Nanobody substitutions against ribosomal protein eS24

The target is small ribosomal subunit protein eS24 from unclassified Candidatus Altiarchaeales.

Target sequence: MEIEILSEKENPLLKRKEINFRAIYKGATPNINELRTKLIQVLKSDASLTVVDTLKSEFGRTAAKGYAKIYENSDALSIEPEHIIKKNSLTVKEEASKENKEVVQNG

Starting nanobody, numbered sequentially like the target: QVQLQESGGGLVQAGGSLRLSCAKSGRSFGTNSMGWFRQAPGKEREFVAAISWSDGNTNYADSVKGRFTILRDKGMNTAYLQMNSLEPEDTAVYYCAAGWYYYGSDEEYMFWGQGTQVTVSS

Modelled complex:
Amino acid sequence: MEIEILSEKENPLLKRKEINFRAIYKGATPNINELRTKLIQVLKSDASLTVVDTLKSEFGRTAAKGYAKIYENSDALSIEPEHIIKKNSLTVKEEASKENKEVVQNG
Amino acid sequence: QVQLQESGGGLVQAGGSLRLSCAKSGRSFGTNSMGWFRQAPGKEREFVAAISWSDGNTNYADSVKGRFTILRDKGMNTAYLQMNSLEPEDTAVYYCAAGWYYYGSDEEYMFWGQGTQVTVSS
Repeated sequence: MEIEILSEKENPLLKRKEINFRAIYKGATPNINELRTKLIQVLKSDASLTVVDTLKSEFGRTAAKGYAKIYENSDALSIEPEHIIKKNSLTVKEEASKENKEVVQNG
Repeated sequence: QVQLQESGGGLVQAGGSLRLSCAKSGRSFGTNSMGWFRQAPGKEREFVAAISWSDGNTNYADSVKGRFTILRDKGMNTAYLQMNSLEPEDTAVYYCAAGWYYYGSDEEYMFWGQGTQVTVSS
């Protein structure tokens, strides 16, 4: 799998960096964890502060466009909806017990 | 306004050790990593080491792997560079930097210290 960074934009109001990227792959569509791992390796970003928000397959291609965010700190990350946090296997400090309960039940 | 303050530089004999410190103060946007660069006279500034602030992952230049160790203390808001087995070619001004990424590219670092001199004599 290959990652192409399409654009990067700083958002000082939300204390994050916003990234558009394309994932190019052969065969089956990669799962979000595999893509997230590769993206973080390419970016050399803090994994605990990096969020993959959306991933949209390009019609008729083995490629997908994605949107990712890198937060300044865990306080800034806390604005993310719970389902996005869970999708990225992250833990928000004040919501940790609630999120952990859901993960354990599903696992 | 973020400020980075280096300390711990000086003169040391070849084979010796030094520990550099970089204290970060103030509020700063985009400081998810801290790192060290160095510039010897007549050379371009080069990457030494960087650390991701929250997860602790590190990146080292090949020339210092096994000799230098970057560390962080989140409570003290400070990064450290432990330099062992120092050689005369390690003589340089060492700069602390902070930014979004822990690459070896200085373009990715937003804030810089004033620099501290390290001199390794034979």

All structures and outcomes here are model predictions, not laboratory measurements.

The first mutant is Phe29→Tyr + Tyr102→Leu. In the parent, the starting nanobody, CDR1's Phe29 rests against target Glu10, Asn11, Pro12, Lys15 and Arg16, and its backbone hydrogen-bonds to Glu72. CDR3's Tyr102 lies against target Lys44 and Ser45, pairing backbones with Lys44. The predicted effect on binding is strongly unfavorable. The mutant cannot be placed reliably on the target, so its contacts are unknown. Either the added hydroxyl or the lost ring could be responsible.

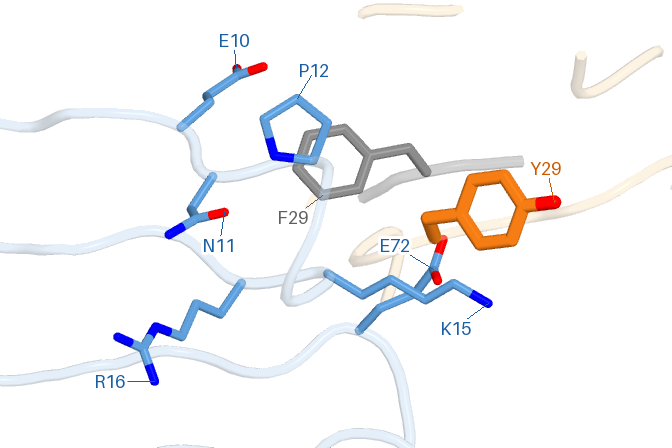
Phe29→Tyr overlaid on the parent's pose near target Glu10, Pro12 and Lys15, with the old side chain gray, the new one orange and target residues blue. Here and below, any dashes link polar atoms that lie close in one sampled model; a bond that most other predictions lack is treated as absent in the text.

Next is Arg27→Lys + Ser54→Asp. Arg27 in CDR1 sits near the like-charged target Lys15, while Ser54 in CDR2 touches target Leu49 and hydrogen-bonds through its backbone to Asp46. This mutant should come out far behind the parent. Its binding mode is uncertain, but lysine keeps the positive charge near Lys15, and aspartate may add repulsion with Asp46.

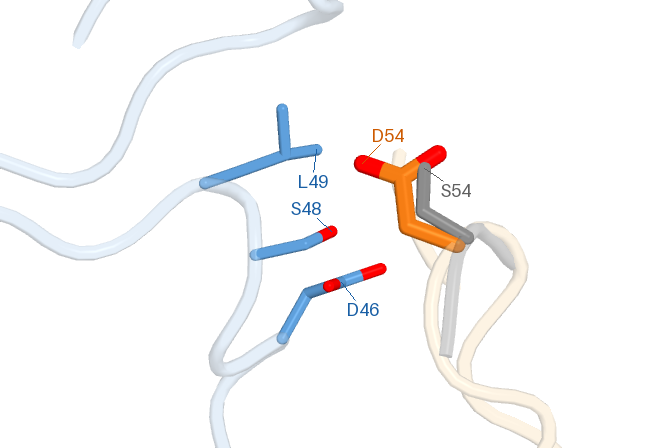
Ser54→Asp overlaid on the parent's pose, with target Asp46, Ser48 and Leu49.

Tyr102→Pro alters only the residue that pairs backbones with target Lys44. The result is predicted to be a much looser binder, with no dependable placement. Proline has no amide hydrogen to donate and restricts the backbone, so it probably disrupts that pairing while also removing the ring that lay against Lys44 and Ser45.

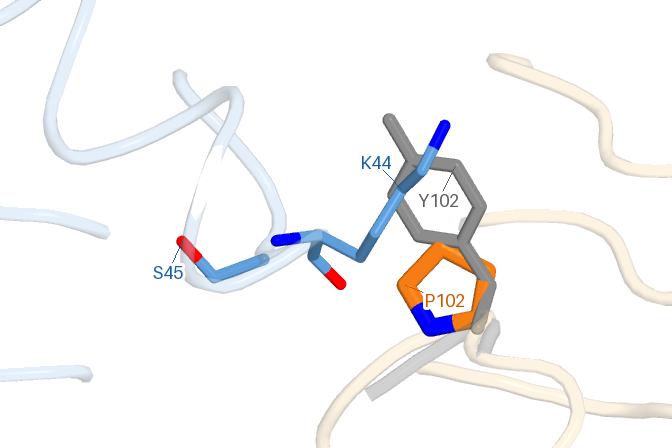
Tyr102→Pro overlaid on the parent's pose, with target Lys44 and Ser45.

Arg27→Asn + Glu108→Tyr replaces residues that each face a like charge: Arg27 near target Lys15, and CDR3's Glu108 near target Glu8. The computed effect is very unfavorable for binding, and the complex is poorly defined. Removing repulsion is apparently not enough by itself, and the parent's contacts do not explain the loss.

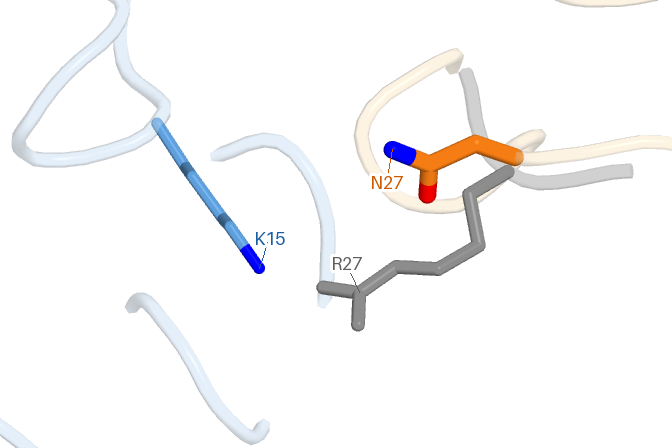
Arg27→Asn overlaid on the parent's pose, with target Lys15.

Arg27→Ala + Tyr102→Gln removes the charge beside target Lys15 and the ring beside target Lys44 and Ser45. This pair is expected to fall well behind the parent. No trustworthy arrangement emerges. Glutamine can still make backbone hydrogen bonds, so the missing aromatic surface may matter, although the alanine could also contribute.

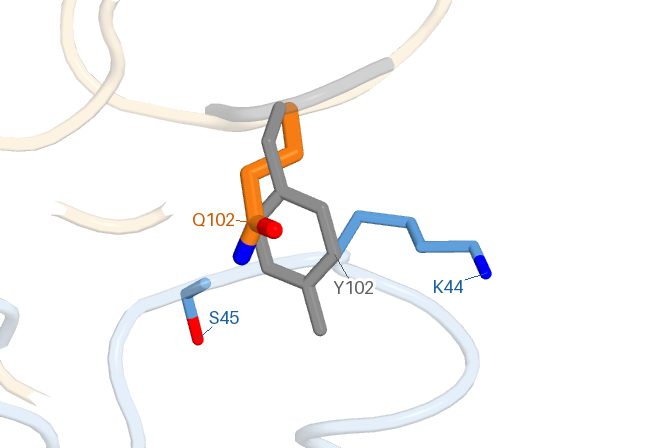
Tyr102→Gln overlaid on the parent's pose, with target Lys44 and Ser45.

Phe29→Leu + Asn32→Asp changes CDR1, where Phe29 covers the target patch around Pro12, and Asn32 touches target Glu72 and hydrogen-bonds to the backbone of Tyr71 and Glu72. The mutant is modelled as a far weaker binder, and its position is unresolved. Leucine offers less flat surface, while aspartate loses the side-chain hydrogen-bond donor and brings negative charge toward Glu72. Either could be costly.

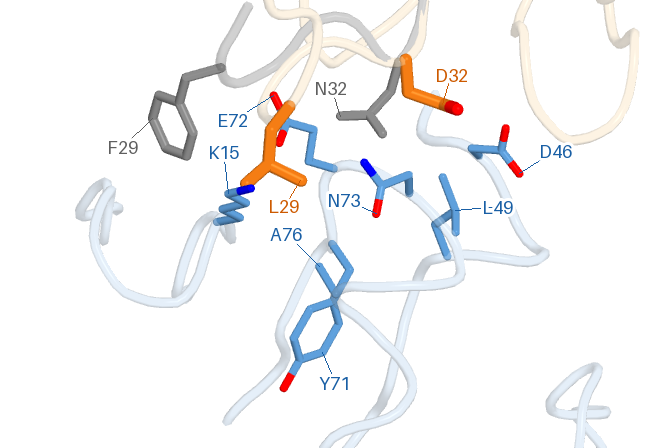
Phe29→Leu + Asn32→Asp overlaid on the parent's pose, with target residues including Lys15, Tyr71 and Glu72.

Phe29→Glu, on its own, puts a carboxylate where the ring meets target Glu10, Asn11, Pro12, Lys15 and Arg16. Its predicted effect is unfavorable, and the nanobody has no clear docking position. Although Lys15 and Arg16 are positive, the site probably favors a nonpolar face against proline and the carbon stems of those side chains. Glu10 may also repel the new charge.

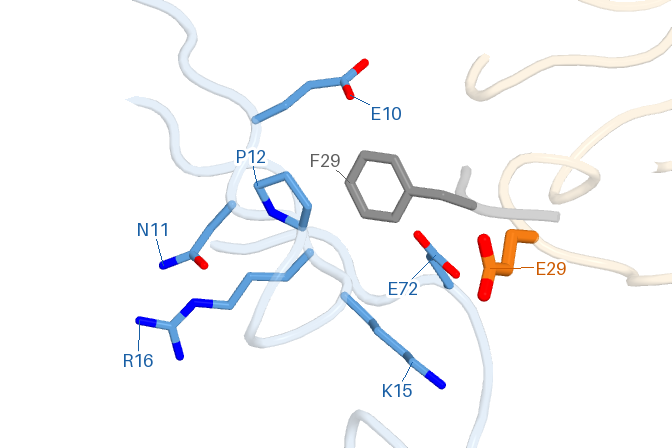
Phe29→Glu with target Glu10, Asn11, Pro12, Lys15, Arg16 and Glu72.

Phe29→Tyr + Tyr103→Lys combines a hydroxyl at the Pro12 patch with a change in CDR3, where Tyr103 leans on target Leu43 and Lys44 and hydrogen-bonds to the backbone of Val42. The mutant should trail the parent by a wide margin. Its contacts cannot be established. The new lysine may be repelled by Lys44, but Tyr29 remains a suspect too.

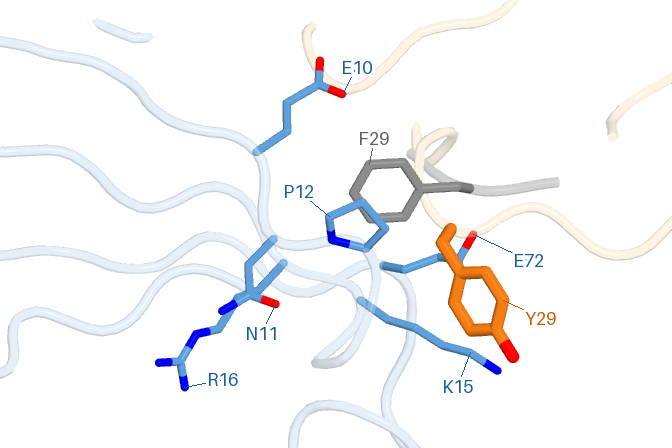
Phe29→Tyr, from the pair with Tyr103→Lys, overlaid on the parent's pose near target Pro12, Lys15 and Arg16.

Phe29→Asn + Tyr102→Leu replaces the rings lying against target Pro12 and Lys44, respectively. Predicted binding is much looser, with no settled geometry. A small polar amide seems a poor substitute for the broad face of phenylalanine, but Leu102 has not been tried alone and may share the cost.

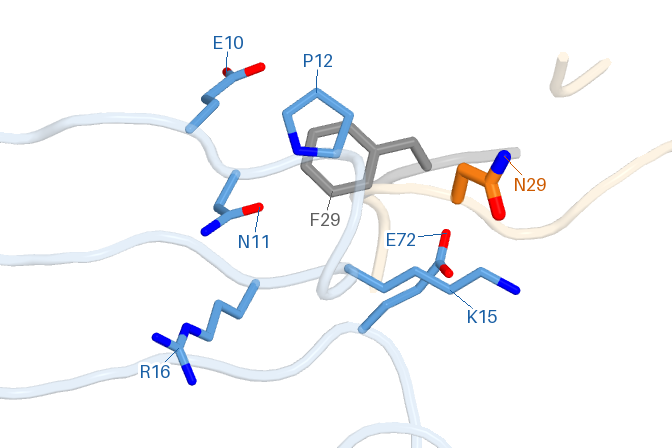
Phe29→Asn overlaid on the parent's pose near target Glu10, Pro12 and Lys15.

In Ser54→Asn + Tyr101→Leu, the serine is the one beside target Asp46 and Leu49. Tyr101, in CDR3, hydrogen-bonds to target Glu8 and nestles among Lys17, Leu43, Ser45 and Ile70. The computed effect on binding is severely unfavorable, and the placement is unreliable. Leucine cannot supply the tyrosine's hydrogen bond, and asparagine may crowd a spot suited to serine.

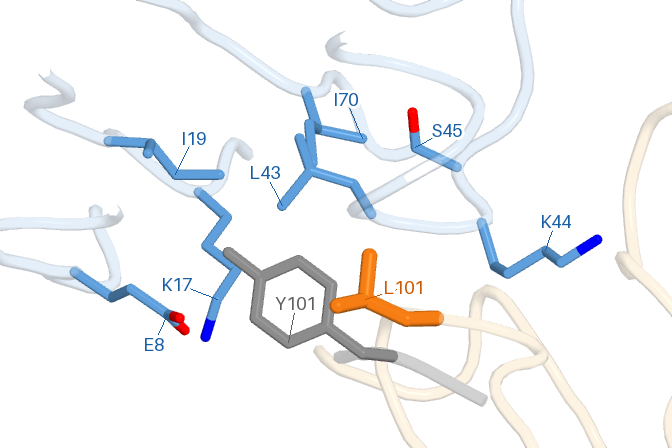
Tyr101→Leu with target residues including Glu8, Lys17, Leu43 and Ile70.

Ser28→Arg + Phe29→Met changes a CDR1 serine that only grazes target Glu72, along with the neighboring ring at the Pro12 patch. The pair is expected to finish behind the parent. Without a credible complex, there is no evidence that arginine reaches Glu72. Methionine is nonpolar but flexible, and may not replace a rigid ring.

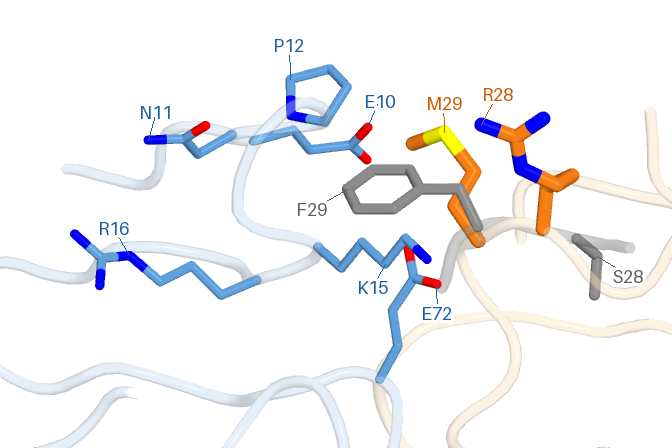
Ser28→Arg + Phe29→Met with target residues including Pro12, Lys15 and Glu72.

Arg27→Ser + Glu108→Arg returns to the like-charge pairs with target Lys15 and Glu8. This mutant is predicted to bind more tightly, and it becomes the parent. Arg108 forms a salt bridge with Glu8, while Ser27 makes no lasting target contact. Elsewhere, Ser54 gains a hydrogen bond to target Ser48, and Phe29 loses its backbone bond to Glu72. Turning repulsion into attraction is the likely benefit, since Asn27 with Tyr108 also removed both like charges and fared badly. Neither substitution is isolated, however.

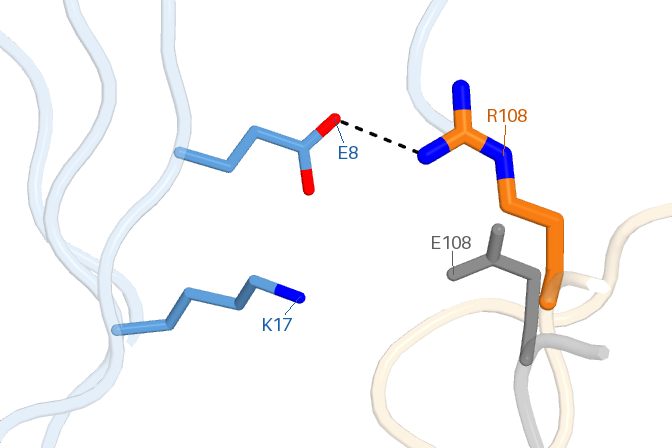
Glu108→Arg with target Glu8 and Lys17.

Ser28→Ala + Tyr101→Phe removes hydroxyls that hydrogen-bond to the target in the new parent, Ser28 to Glu72 and Tyr101 to Glu8. Tyr101 also contacts target Lys17, Leu43, Lys44, Ser45 and Ile70. The predicted effect is heavily unfavorable. The nanobody shifts, leaving Ala28 without a steady partner and moving Phe101 against target Arg16, Lys17, Ile70, Tyr71 and Glu72. Ser54 loses its bonds to Asp46 and Ser48, and Phe29 loses touch with Glu72. One or both hydroxyls probably help hold the nanobody in register.

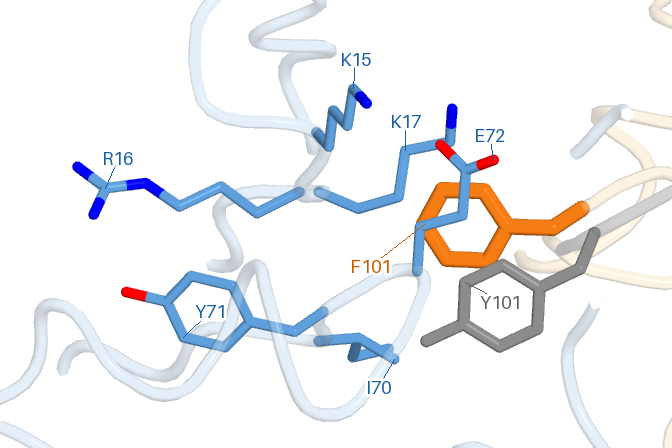
Tyr101→Phe, with the parent overlaid on the new pose, near target Arg16, Lys17, Ile70 and Tyr71.

Tyr103→Thr + Gly104→Ala alters adjacent CDR3 residues. Tyr103 contacts target Leu43 and Lys44 and bonds to the Val42 backbone, whereas Gly104 has no regular partner. The mutant should come out ahead of the parent, and both substitutions are carried forward. Thr103 keeps only the Lys44 contact, and Ala104 stays clear of the target, so contacts do not explain the gain. Threonine's branching or the loss of a flexible glycine might steady the loop.

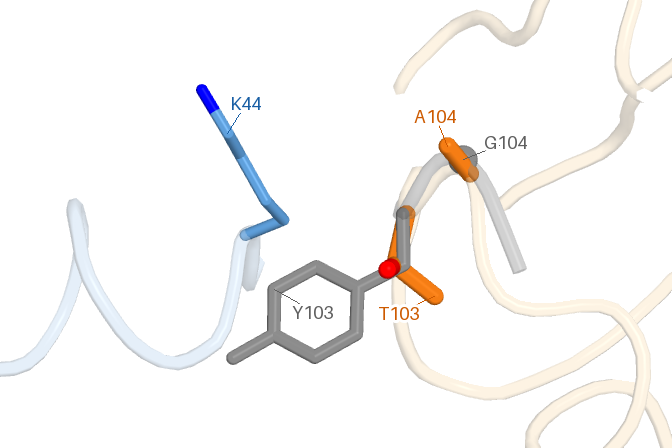
Tyr103→Thr + Gly104→Ala, with the parent overlaid on the new pose, beside target Lys44.

Asp55→Glu lengthens a CDR2 side chain. Asp55 touches target Asp46 despite their like charges, bonds to it through its own backbone, and also hydrogen-bonds to the backbone of target Ala47. The mutant is modelled as a tighter binder and takes over as parent. Glu55 keeps those interactions, rests against Ala47, and adds hydrogen bonds to the backbone and side chain of target Ser48. Binder Asn57 gains a bond to Asp46, while Ser54 gives up Ser48 and Tyr101 leaves Ser45. The extra methylene probably lets the carboxylate reach further along the target loop, outweighing the remaining repulsion.

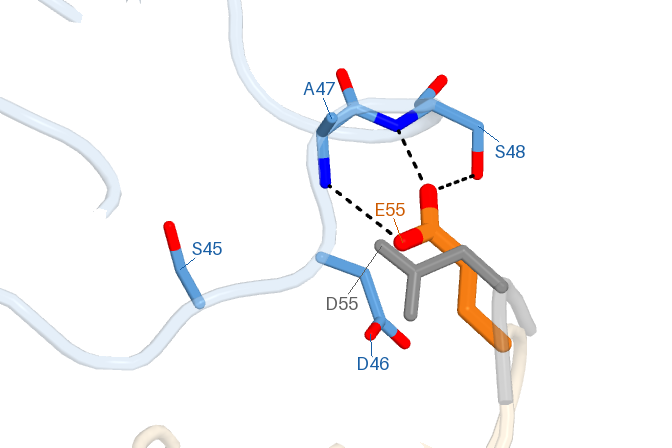
Asp55→Glu with target Ser45, Asp46, Ala47 and Ser48.

Asn57→Ala + Tyr102→Phe removes the CDR2 amide bonded to target Asp46 and the hydroxyl from the ring beside target Lys44 and Ser45. The computed effect is unfavorable for binding. Phe102 retains the tyrosine's contacts, but Ala57 no longer engages the target, and Glu55 loses its Ser48 bonds and its packing against Asp46. Binder Ser52 now touches Asp46 and Tyr101 regains Ser45, apparently without compensating. The weakened CDR2 network points toward Ala57, though the pair does not prove it.

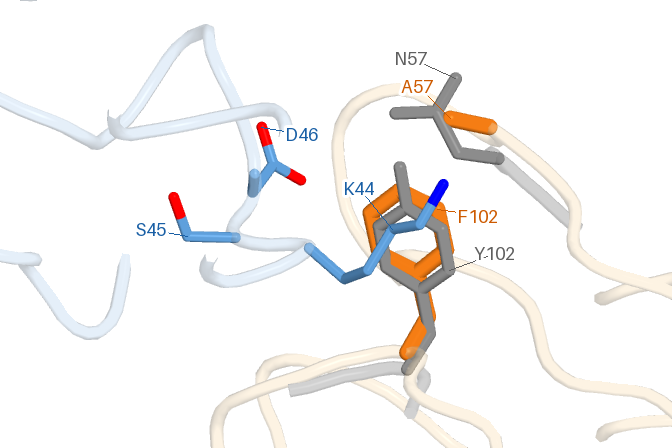
Asn57→Ala + Tyr102→Phe with target Lys44, Ser45 and Asp46.

The best design carries Arg27→Ser + Asp55→Glu + Tyr103→Thr + Gly104→Ala + Glu108→Arg. It is predicted to bind far better than the starting nanobody, with a confidently modelled interface.

Final sequence: QVQLQESGGGLVQAGGSLRLSCAKSGSSFGTNSMGWFRQAPGKEREFVAAISWSEGNTNYADSVKGRFTILRDKGMNTAYLQMNSLEPEDTAVYYCAAGWYYTASDERYMFWGQGTQVTVSS

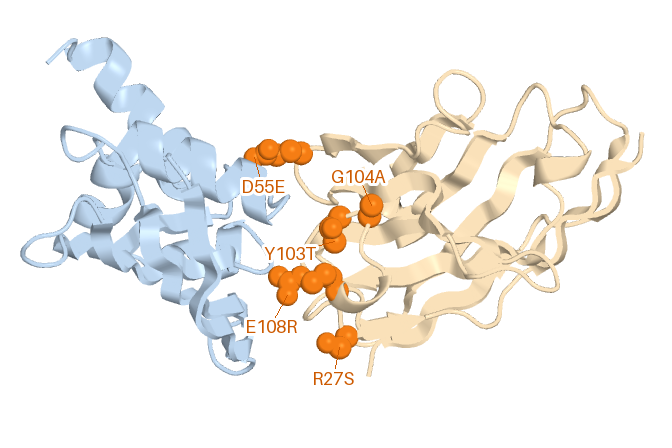
The whole final complex, with the target pale blue, the nanobody pale orange and side chains that differ from the start as orange spheres.

The predictions favor aromatic residues against the target's strands and neighboring loops. Binder Phe29 covers target Glu10, Asn11, Pro12 and Lys15, and every mutant replacing it fares worse, although only glutamate was tried alone. Trp100, never varied, bonds to target Glu10 and lies against Arg16, Lys17 and Ile70. Tyr101 offers a ring to target Leu43, Lys44 and Ile70 and a hydroxyl to Glu8. Position 102 appears to need a backbone able to pair with target Lys44, and probably an aromatic side chain. Position 103 can do without its ring, at least as threonine beside Ala104.

Among polar contacts, the predictions favor arginine at binder position 108 opposite target Glu8, accompanied here by serine at 27. The target loop from Asp46 to Leu49 suits a hydrogen-bonding network of binder Ser52, Ser54, Glu55 and Asn57, with glutamate preferred to aspartate at 55. Binder Ser28 and Asn32 bond to target Glu72 and the Tyr71 backbone, respectively, and are worth keeping. The clearest things to avoid are glutamate at 29 and proline at 102. Paired substitutions also caution against larger residues at 54, acid at 32, lysine at 103, and removing the hydrogen-bonding groups at 28, 57 or 101.